Minibinder design against Metamycoplasma hominis LD-carboxypeptidase

This site on the LD-carboxypeptidase of Metamycoplasma hominis posed a mixed chemical problem. Its largely helical surface set aromatic and aliphatic side chains among lysines, arginines and acids, so a binder had to cover nonpolar surface without stranding charged groups. Structures and outcomes were all computed, with each effect resting on a predicted interface and none on a measurement.

Target sequence: MIKPIKLSKENGIAIVSLSAGTIGEEFASHQLDLAIKRLNFDFQLNVMIAKNALKGIKVLKENPMLKVEDLNEVFSNVNVRAIICAIGGFDTYKTIPLLLEDENFKNLVLNNPKIFIGYSDSTVNHLMFYRLGLKTFYGHNILCDIAELDKEMLPYTKNSFKWLFDNKTKFEIKPSAYWYEEEMIFQKKHWIYQERNIETLQNMNF

Starting binder, 75 residues: MTIEEIEQKAFRLANTAMDLFEAGEMSSDEFIERLGYASELFSLVFQYEDGEISDEEAREAAEEYMREKGLFGLN

The binder faced the site with two helices. Each variant was made from the incumbent, the best design up to that point, and compared with it. Below, residues numbered up to 75 belong to the binder, and those from 90 upward to the target.

Variant 1. After the change of Gly36 to Glu, the binder showed a predicted gain in affinity over the starting design. The glycine, in the second helix, had only grazed target Tyr93, whereas the glutamate packed against it. The added side chain probably covered more of the tyrosine, and replacing glycine may also have steadied the helix. This variant became the incumbent.

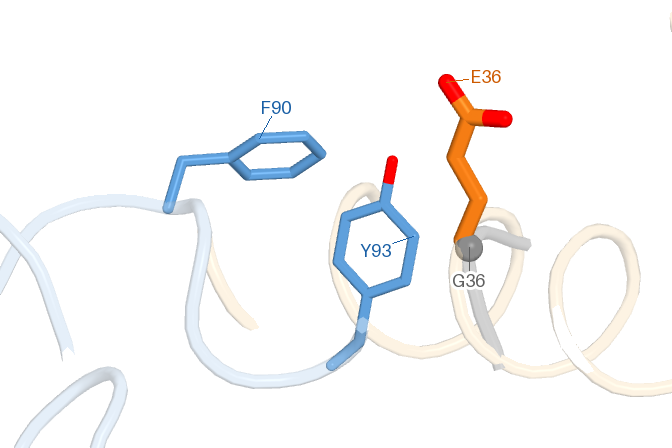
Gly36 to Glu near target Phe90 and Tyr93, with the old side chain in gray, the new one in orange and target residues in blue. Throughout, dashed lines are the polar contacts of just the one model drawn; only those that persist from model to model count as bonds in the text.

Variant 2. With Gln8 to Phe and Asn15 to Gly, both in the first helix, the design looked like an improvement in the prediction. Gln8 had hardly reached target Ile185, but the phenylalanine rested on Ile185 and Glu182. Position 15 traded a hydrogen bond to Arg131 for a backbone one to Tyr180. Elsewhere, binder Glu22 gained packing on Leu100 and a salt bridge to Lys106. Either the added ring or the room left by glycine could have helped, and both changes were kept.

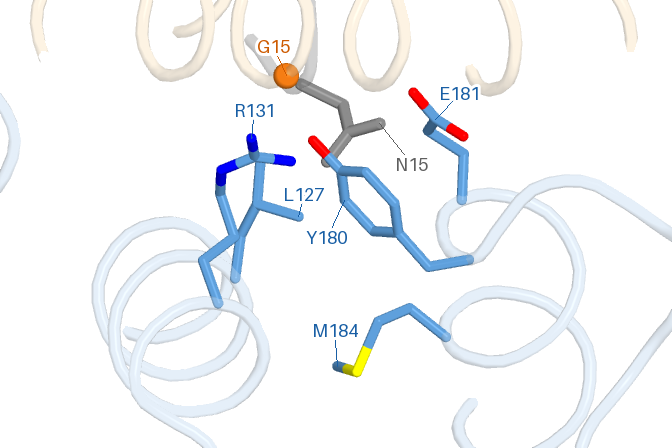
Asn15 to Gly, with target Leu127, Arg131, Tyr180, Glu181 and Met184.

Variant 3. What Glu7 to Ala and Glu36 to Lys did to predicted binding was weaken it greatly. Glu7, in the first helix, had packed on target Lys188 and formed a salt bridge with it, while alanine made no lasting contact. Lys36 still lay against Tyr93, but the binder shifted and Glu22 lost its contacts with Leu100 and Lys106. The missing salt bridge and the charge reversal were both plausible causes. The incumbent stayed.

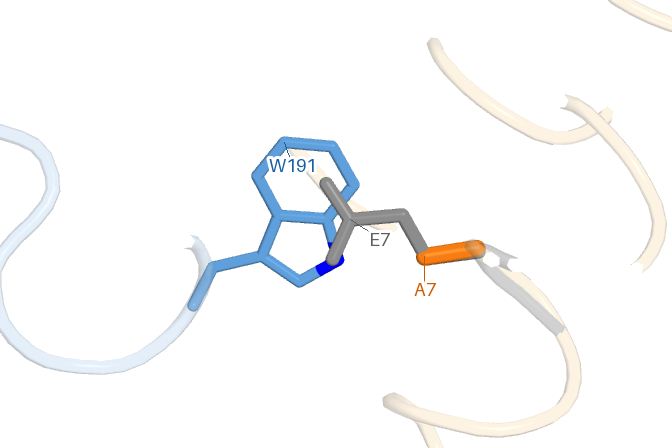
Glu7 to Ala, with target Trp191 and the old binder laid onto the new pose.

Variant 4. The variant with Glu22 to Arg and Glu49 to Arg was predicted to be a far weaker binder than the incumbent. Glu22 had paired with target Lys106, and Glu49, in the second helix, with Lys188. No reliable binding arrangement emerged for the variant. Putting positive charges opposite both lysines could have turned attraction into repulsion, and the pair was dropped.

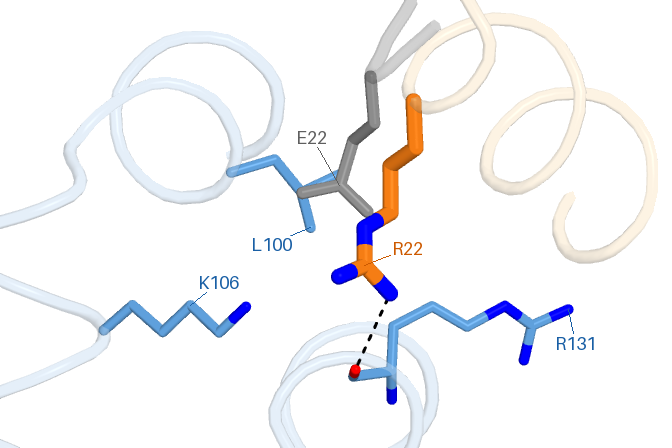
Glu22 to Arg, with target Leu100, Lys106 and Arg131.

Variant 5. Leu35 to Ile together with Glu49 to Leu sharply worsened modelled binding. Leu35, in the second helix, had nestled against target Tyr93, Ile96 and Pro97, and the variant could not be placed with confidence. Isoleucine branches closer to the backbone and may have fitted poorly, while leucine at 49 could not pair with Lys188. Neither change was kept.

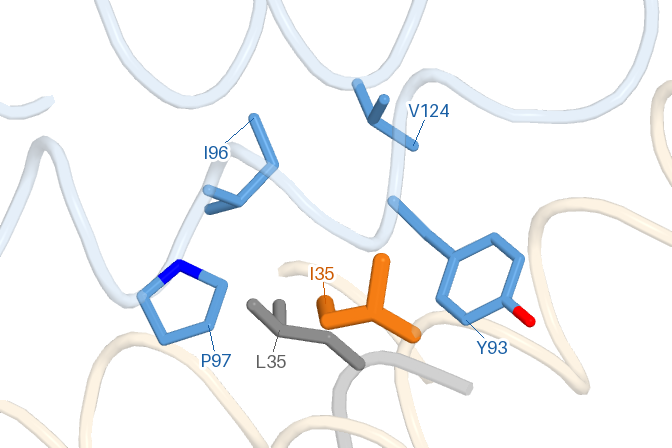
Leu35 to Ile, with target Tyr93, Ile96, Pro97 and Val124.

Variant 6. Carrying Phe31 to Leu and Ser39 to Val in its second helix, the binder was expected to attach less firmly. Phe31 had covered target Ile96, Pro97 and Leu100, but leucine reached only Pro97. Val39 kept the serine's contacts with Phe90 and Tyr93, though without a hydroxyl. Binder Met18 picked up Leu100, while Leu35 lost Pro97 and Glu40 lost Phe90. The setback could not be assigned to either change alone, and the incumbent stood.

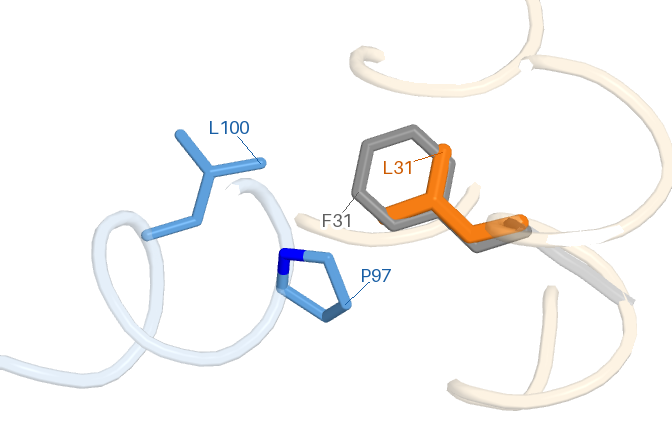
Phe31 to Leu, with target Pro97 and Leu100 and the old binder laid onto the new pose.

Variant 7. After Ile32 to Leu and Ser39 to Thr, computed affinity rose above the incumbent's. Leu32, in the second helix, kept the isoleucine's packing on target Tyr93 and Lys94 and added Pro97. Thr39 stayed against Phe90 and Tyr93, offering an extra methyl while retaining a hydroxyl. Binder Phe8 also gained contact with Glu181. These modest adjustments in shape probably tightened the fit, and both were carried forward.

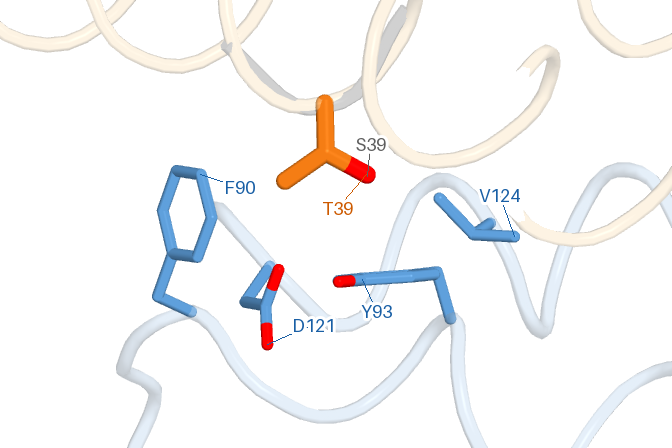
Ser39 to Thr, with target Phe90, Tyr93, Asp121 and Val124.

Variant 8. The design with Ala14 to Glu and Glu36 to Asp looked like a large step backward in the prediction. Ala14, in the first helix, had lightly brushed target Leu127, and Glu36 had lain on Tyr93. The variant found no convincing position on the target. A charge beside the nonpolar leucine may have been costly, and aspartate has less reach than glutamate and suits helices less well. Both were discarded.

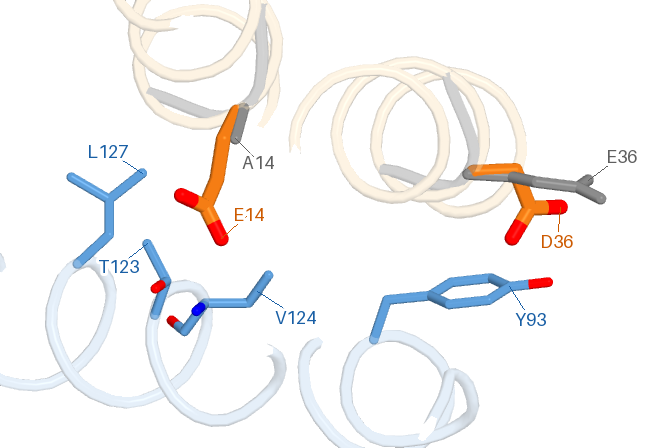
Ala14 to Glu and Glu36 to Asp, laid onto the earlier design's pose, with target Tyr93, Thr123, Val124 and Leu127.

Variant 9. The effect of Glu22 to Met and Phe31 to Leu was to strengthen predicted binding. Met22 gave up the salt bridge to target Lys106, kept Leu100 and packed on Arg131. Leu31 again touched only Pro97. Binder Met18 gained Ile96, while Leu35 lost Pro97 and Phe42 lost Val124. The two methionines may have compensated for the missing ring by covering its former partners. Since Leu31 had also appeared in variant 6, its own contribution remained uncertain. This pair entered the incumbent.

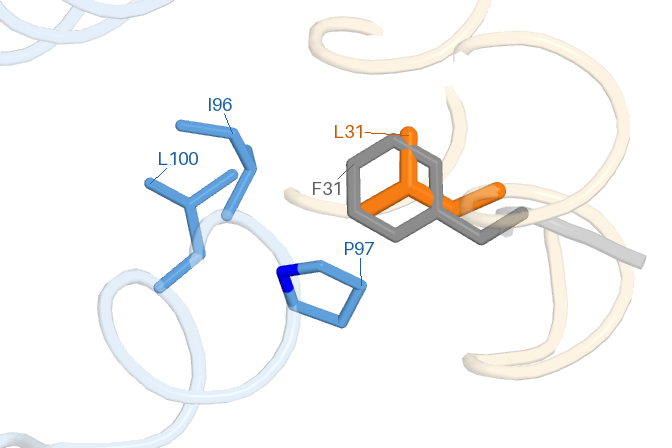
Phe31 to Leu, with target Ile96, Pro97 and Leu100.

Variant 10. The Phe42 to Leu variant was about equal to the incumbent in predicted binding. Both side chains packed on target Thr123 from the second helix, suggesting that this contact did not need an aromatic ring. Phe42 was retained.

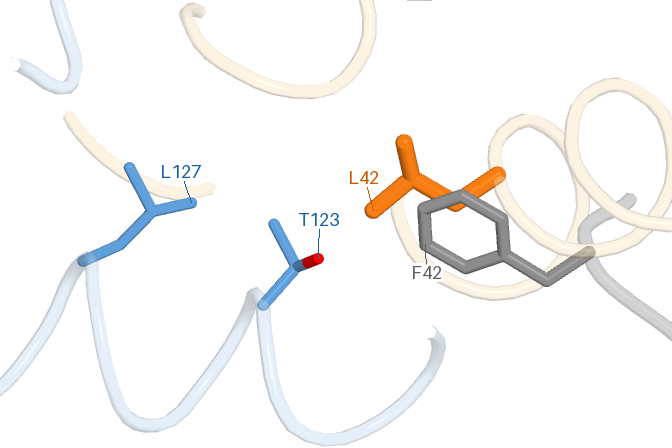
Phe42 to Leu, with target Thr123 and Leu127.

Variant 11. Ser28 to Val combined with Glu49 to Asp made modelled binding much worse. Ser28, in the second helix, had skimmed target Pro97 and Glu101. Glu49 had held Lys188 by a salt bridge and Arg196 by a backbone hydrogen bond. Neither replacement made a stable contact, the binder moved, and Thr39 came off Tyr93. Aspartate kept the charge but may have been too short, although the valine could also have contributed. The incumbent remained.

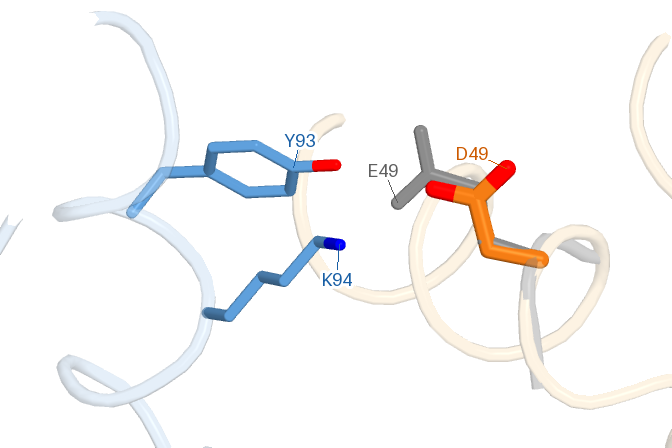
Glu49 to Asp, with target Tyr93 and Lys94 and the old binder laid onto the new pose.

Variant 12. Carrying Leu32 to Trp, the binder was predicted to hold the target far less firmly. Tryptophan kept target Tyr93 and Lys94 but lost Pro97, and binder Met18 lost Ile96. With no second change involved, the likely explanation was that the bulky indole disturbed the packing between the helices and the target. Leu32 stayed.

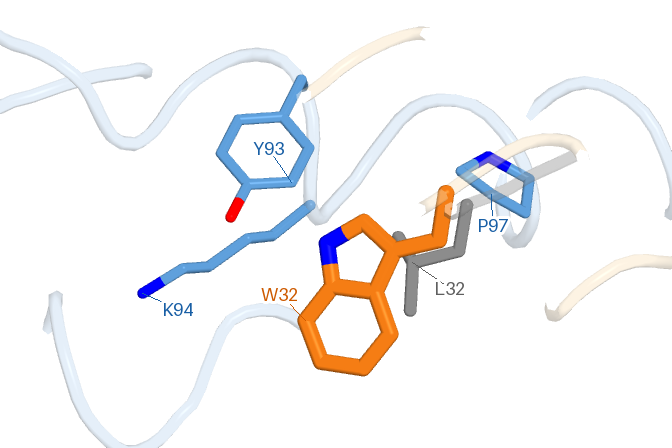
Leu32 to Trp, with target Tyr93, Lys94 and Pro97.

Variant 13. After Ser28 to Leu and Leu32 to Tyr, the binder showed a predicted loss in affinity. Leu28 packed on target Pro97 and Glu101, which serine had scarcely met, and binder Leu35 regained Pro97. Tyr32 kept Lys94 and Pro97 but lost Tyr93. The result was consistent with a poor fit for large rings at 32, though Leu28 was not tested alone. Neither was adopted.

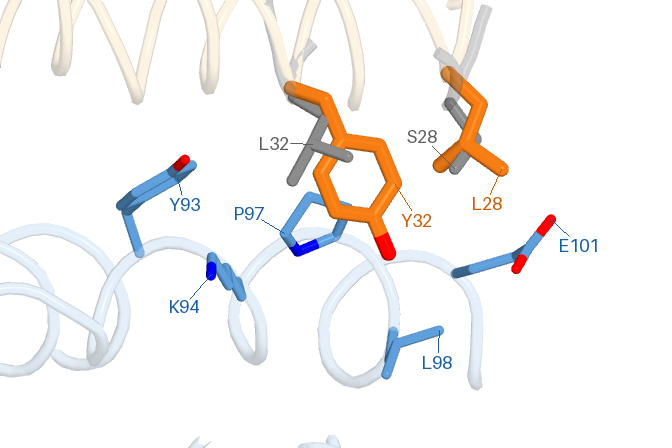
Leu32 to Tyr and Ser28 to Leu, with target Tyr93, Lys94, Pro97, Leu98 and Glu101.

Variant 14. With Glu7 to Lys and Met18 to Lys, the design looked like a major setback in the model. Met18, in the first helix, had sat among target Ile96, Leu100, Leu127, Met128 and Arg131, and Glu7 had paired with Lys188. No dependable complex was predicted. One lysine would have put a charge into a largely nonpolar patch and the other would have faced a like charge, so either could have been responsible. Both were set aside.

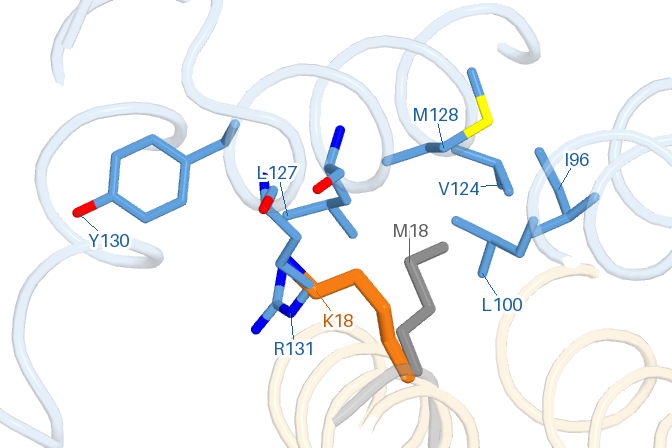
Met18 to Lys, laid onto the earlier design's pose, with target Ile96, Leu100, Val124, Leu127, Met128, Tyr130 and Arg131.

Variant 15. Changing Phe8 to Ile left predicted binding essentially as it was. By this stage the ring only brushed target Tyr178, Glu181, Glu182 and Ile185. Isoleucine brushed Ile185 alone, and binder Phe21 gained Pro97. Position 8 appeared to be peripheral, and Phe8 was kept.

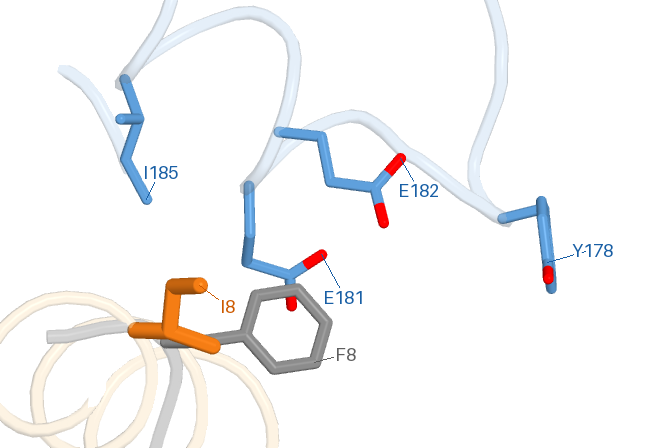
Phe8 to Ile, with target Tyr178, Glu181, Glu182 and Ile185.

Variant 16. The variant with Arg12 to Asp and Phe21 to Lys, both in the first helix, differed little from the incumbent in computed binding. Asp12 lost the arginine's packing on target Tyr178. Lys21 exchanged packing on Leu100 and Glu101 for a salt bridge to Glu101, and binder Met18 gained Val124. Gains and losses may have cancelled, and the incumbent was unchanged.

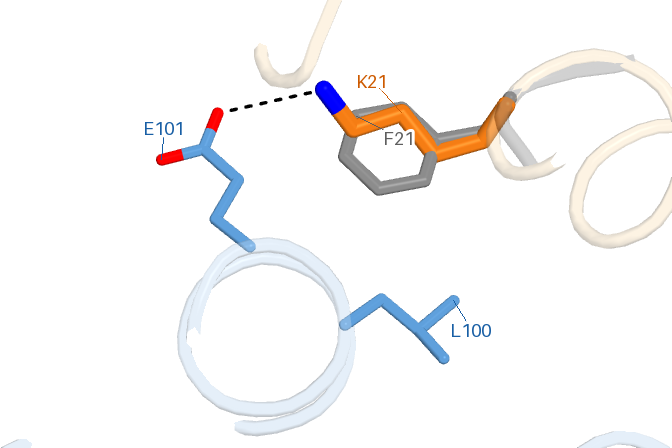
Phe21 to Lys, with target Leu100 and Glu101 and the old binder laid onto the new pose.

Variant 17. Glu4 to Ala along with Leu35 to Phe greatly worsened expected binding. Glu4, in the first helix, had been in marginal contact with target Lys189, and alanine had no steady partner. Phe35 kept Tyr93 and Ile96 and added Val124. Binder Phe21 gained Pro97, but Met18 lost Ile96. The ring may have crowded the methionine, although the contacts did not explain so large a loss. The pair was not kept.

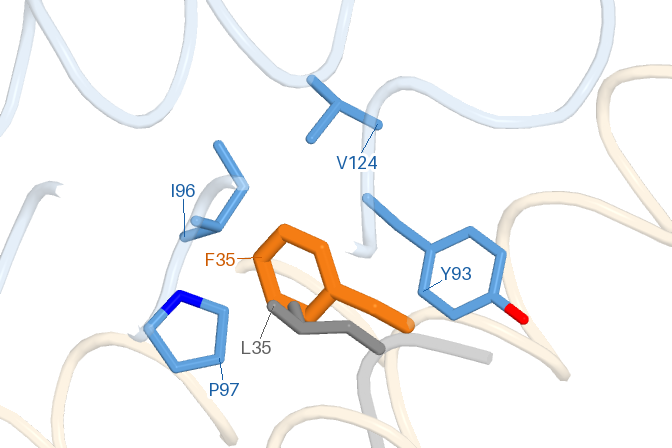
Leu35 to Phe, with target Tyr93, Ile96, Pro97 and Val124.

The best design overall was variant 9, which had a confidently modelled interface and was predicted to bind far better than the start. It carried Gln8 to Phe, Asn15 to Gly, Glu22 to Met, Phe31 to Leu, Ile32 to Leu, Gly36 to Glu and Ser39 to Thr.

Final sequence: MTIEEIEFKAFRLAGTAMDLFMAGEMSSDELLERLEYATELFSLVFQYEDGEISDEEAREAAEEYMREKGLFGLN

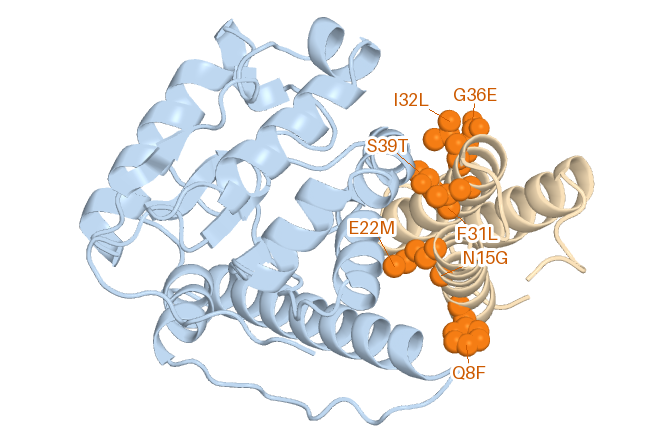
The final complex, with the target in pale blue, the binder in pale orange and side chains that differ from the start as orange spheres.

Against this target, the predictions favored a nonpolar core flanked by acids. On the binder's first helix, Phe11 covered target Thr123, Leu127, Met184 and Ile185, while flexible methionines at 18 and 22 covered the patch around Leu100 and Arg131. Small residues sat at 14 and 15, with the Gly15 backbone now hydrogen bonded to Arg131. On the second helix, the favored set was leucine at 32 and 35, glutamate at 36 and threonine at 39, all packed around target Tyr93. Binder Asp19 paired with Arg131, and Glu7 and Glu49 with Lys188. Positions 8 and 42 accepted aliphatic replacements, and 12 and 21 tolerated a joint change.

The clearest thing to avoid was a large ring at 32, where tryptophan alone sharply lowered predicted binding. On the weaker evidence of paired changes, the predictions also disfavored new charges at 14 or 18, isoleucine or phenylalanine at 35, and replacing the glutamates at 7, 36 or 49, even with aspartate at the latter two.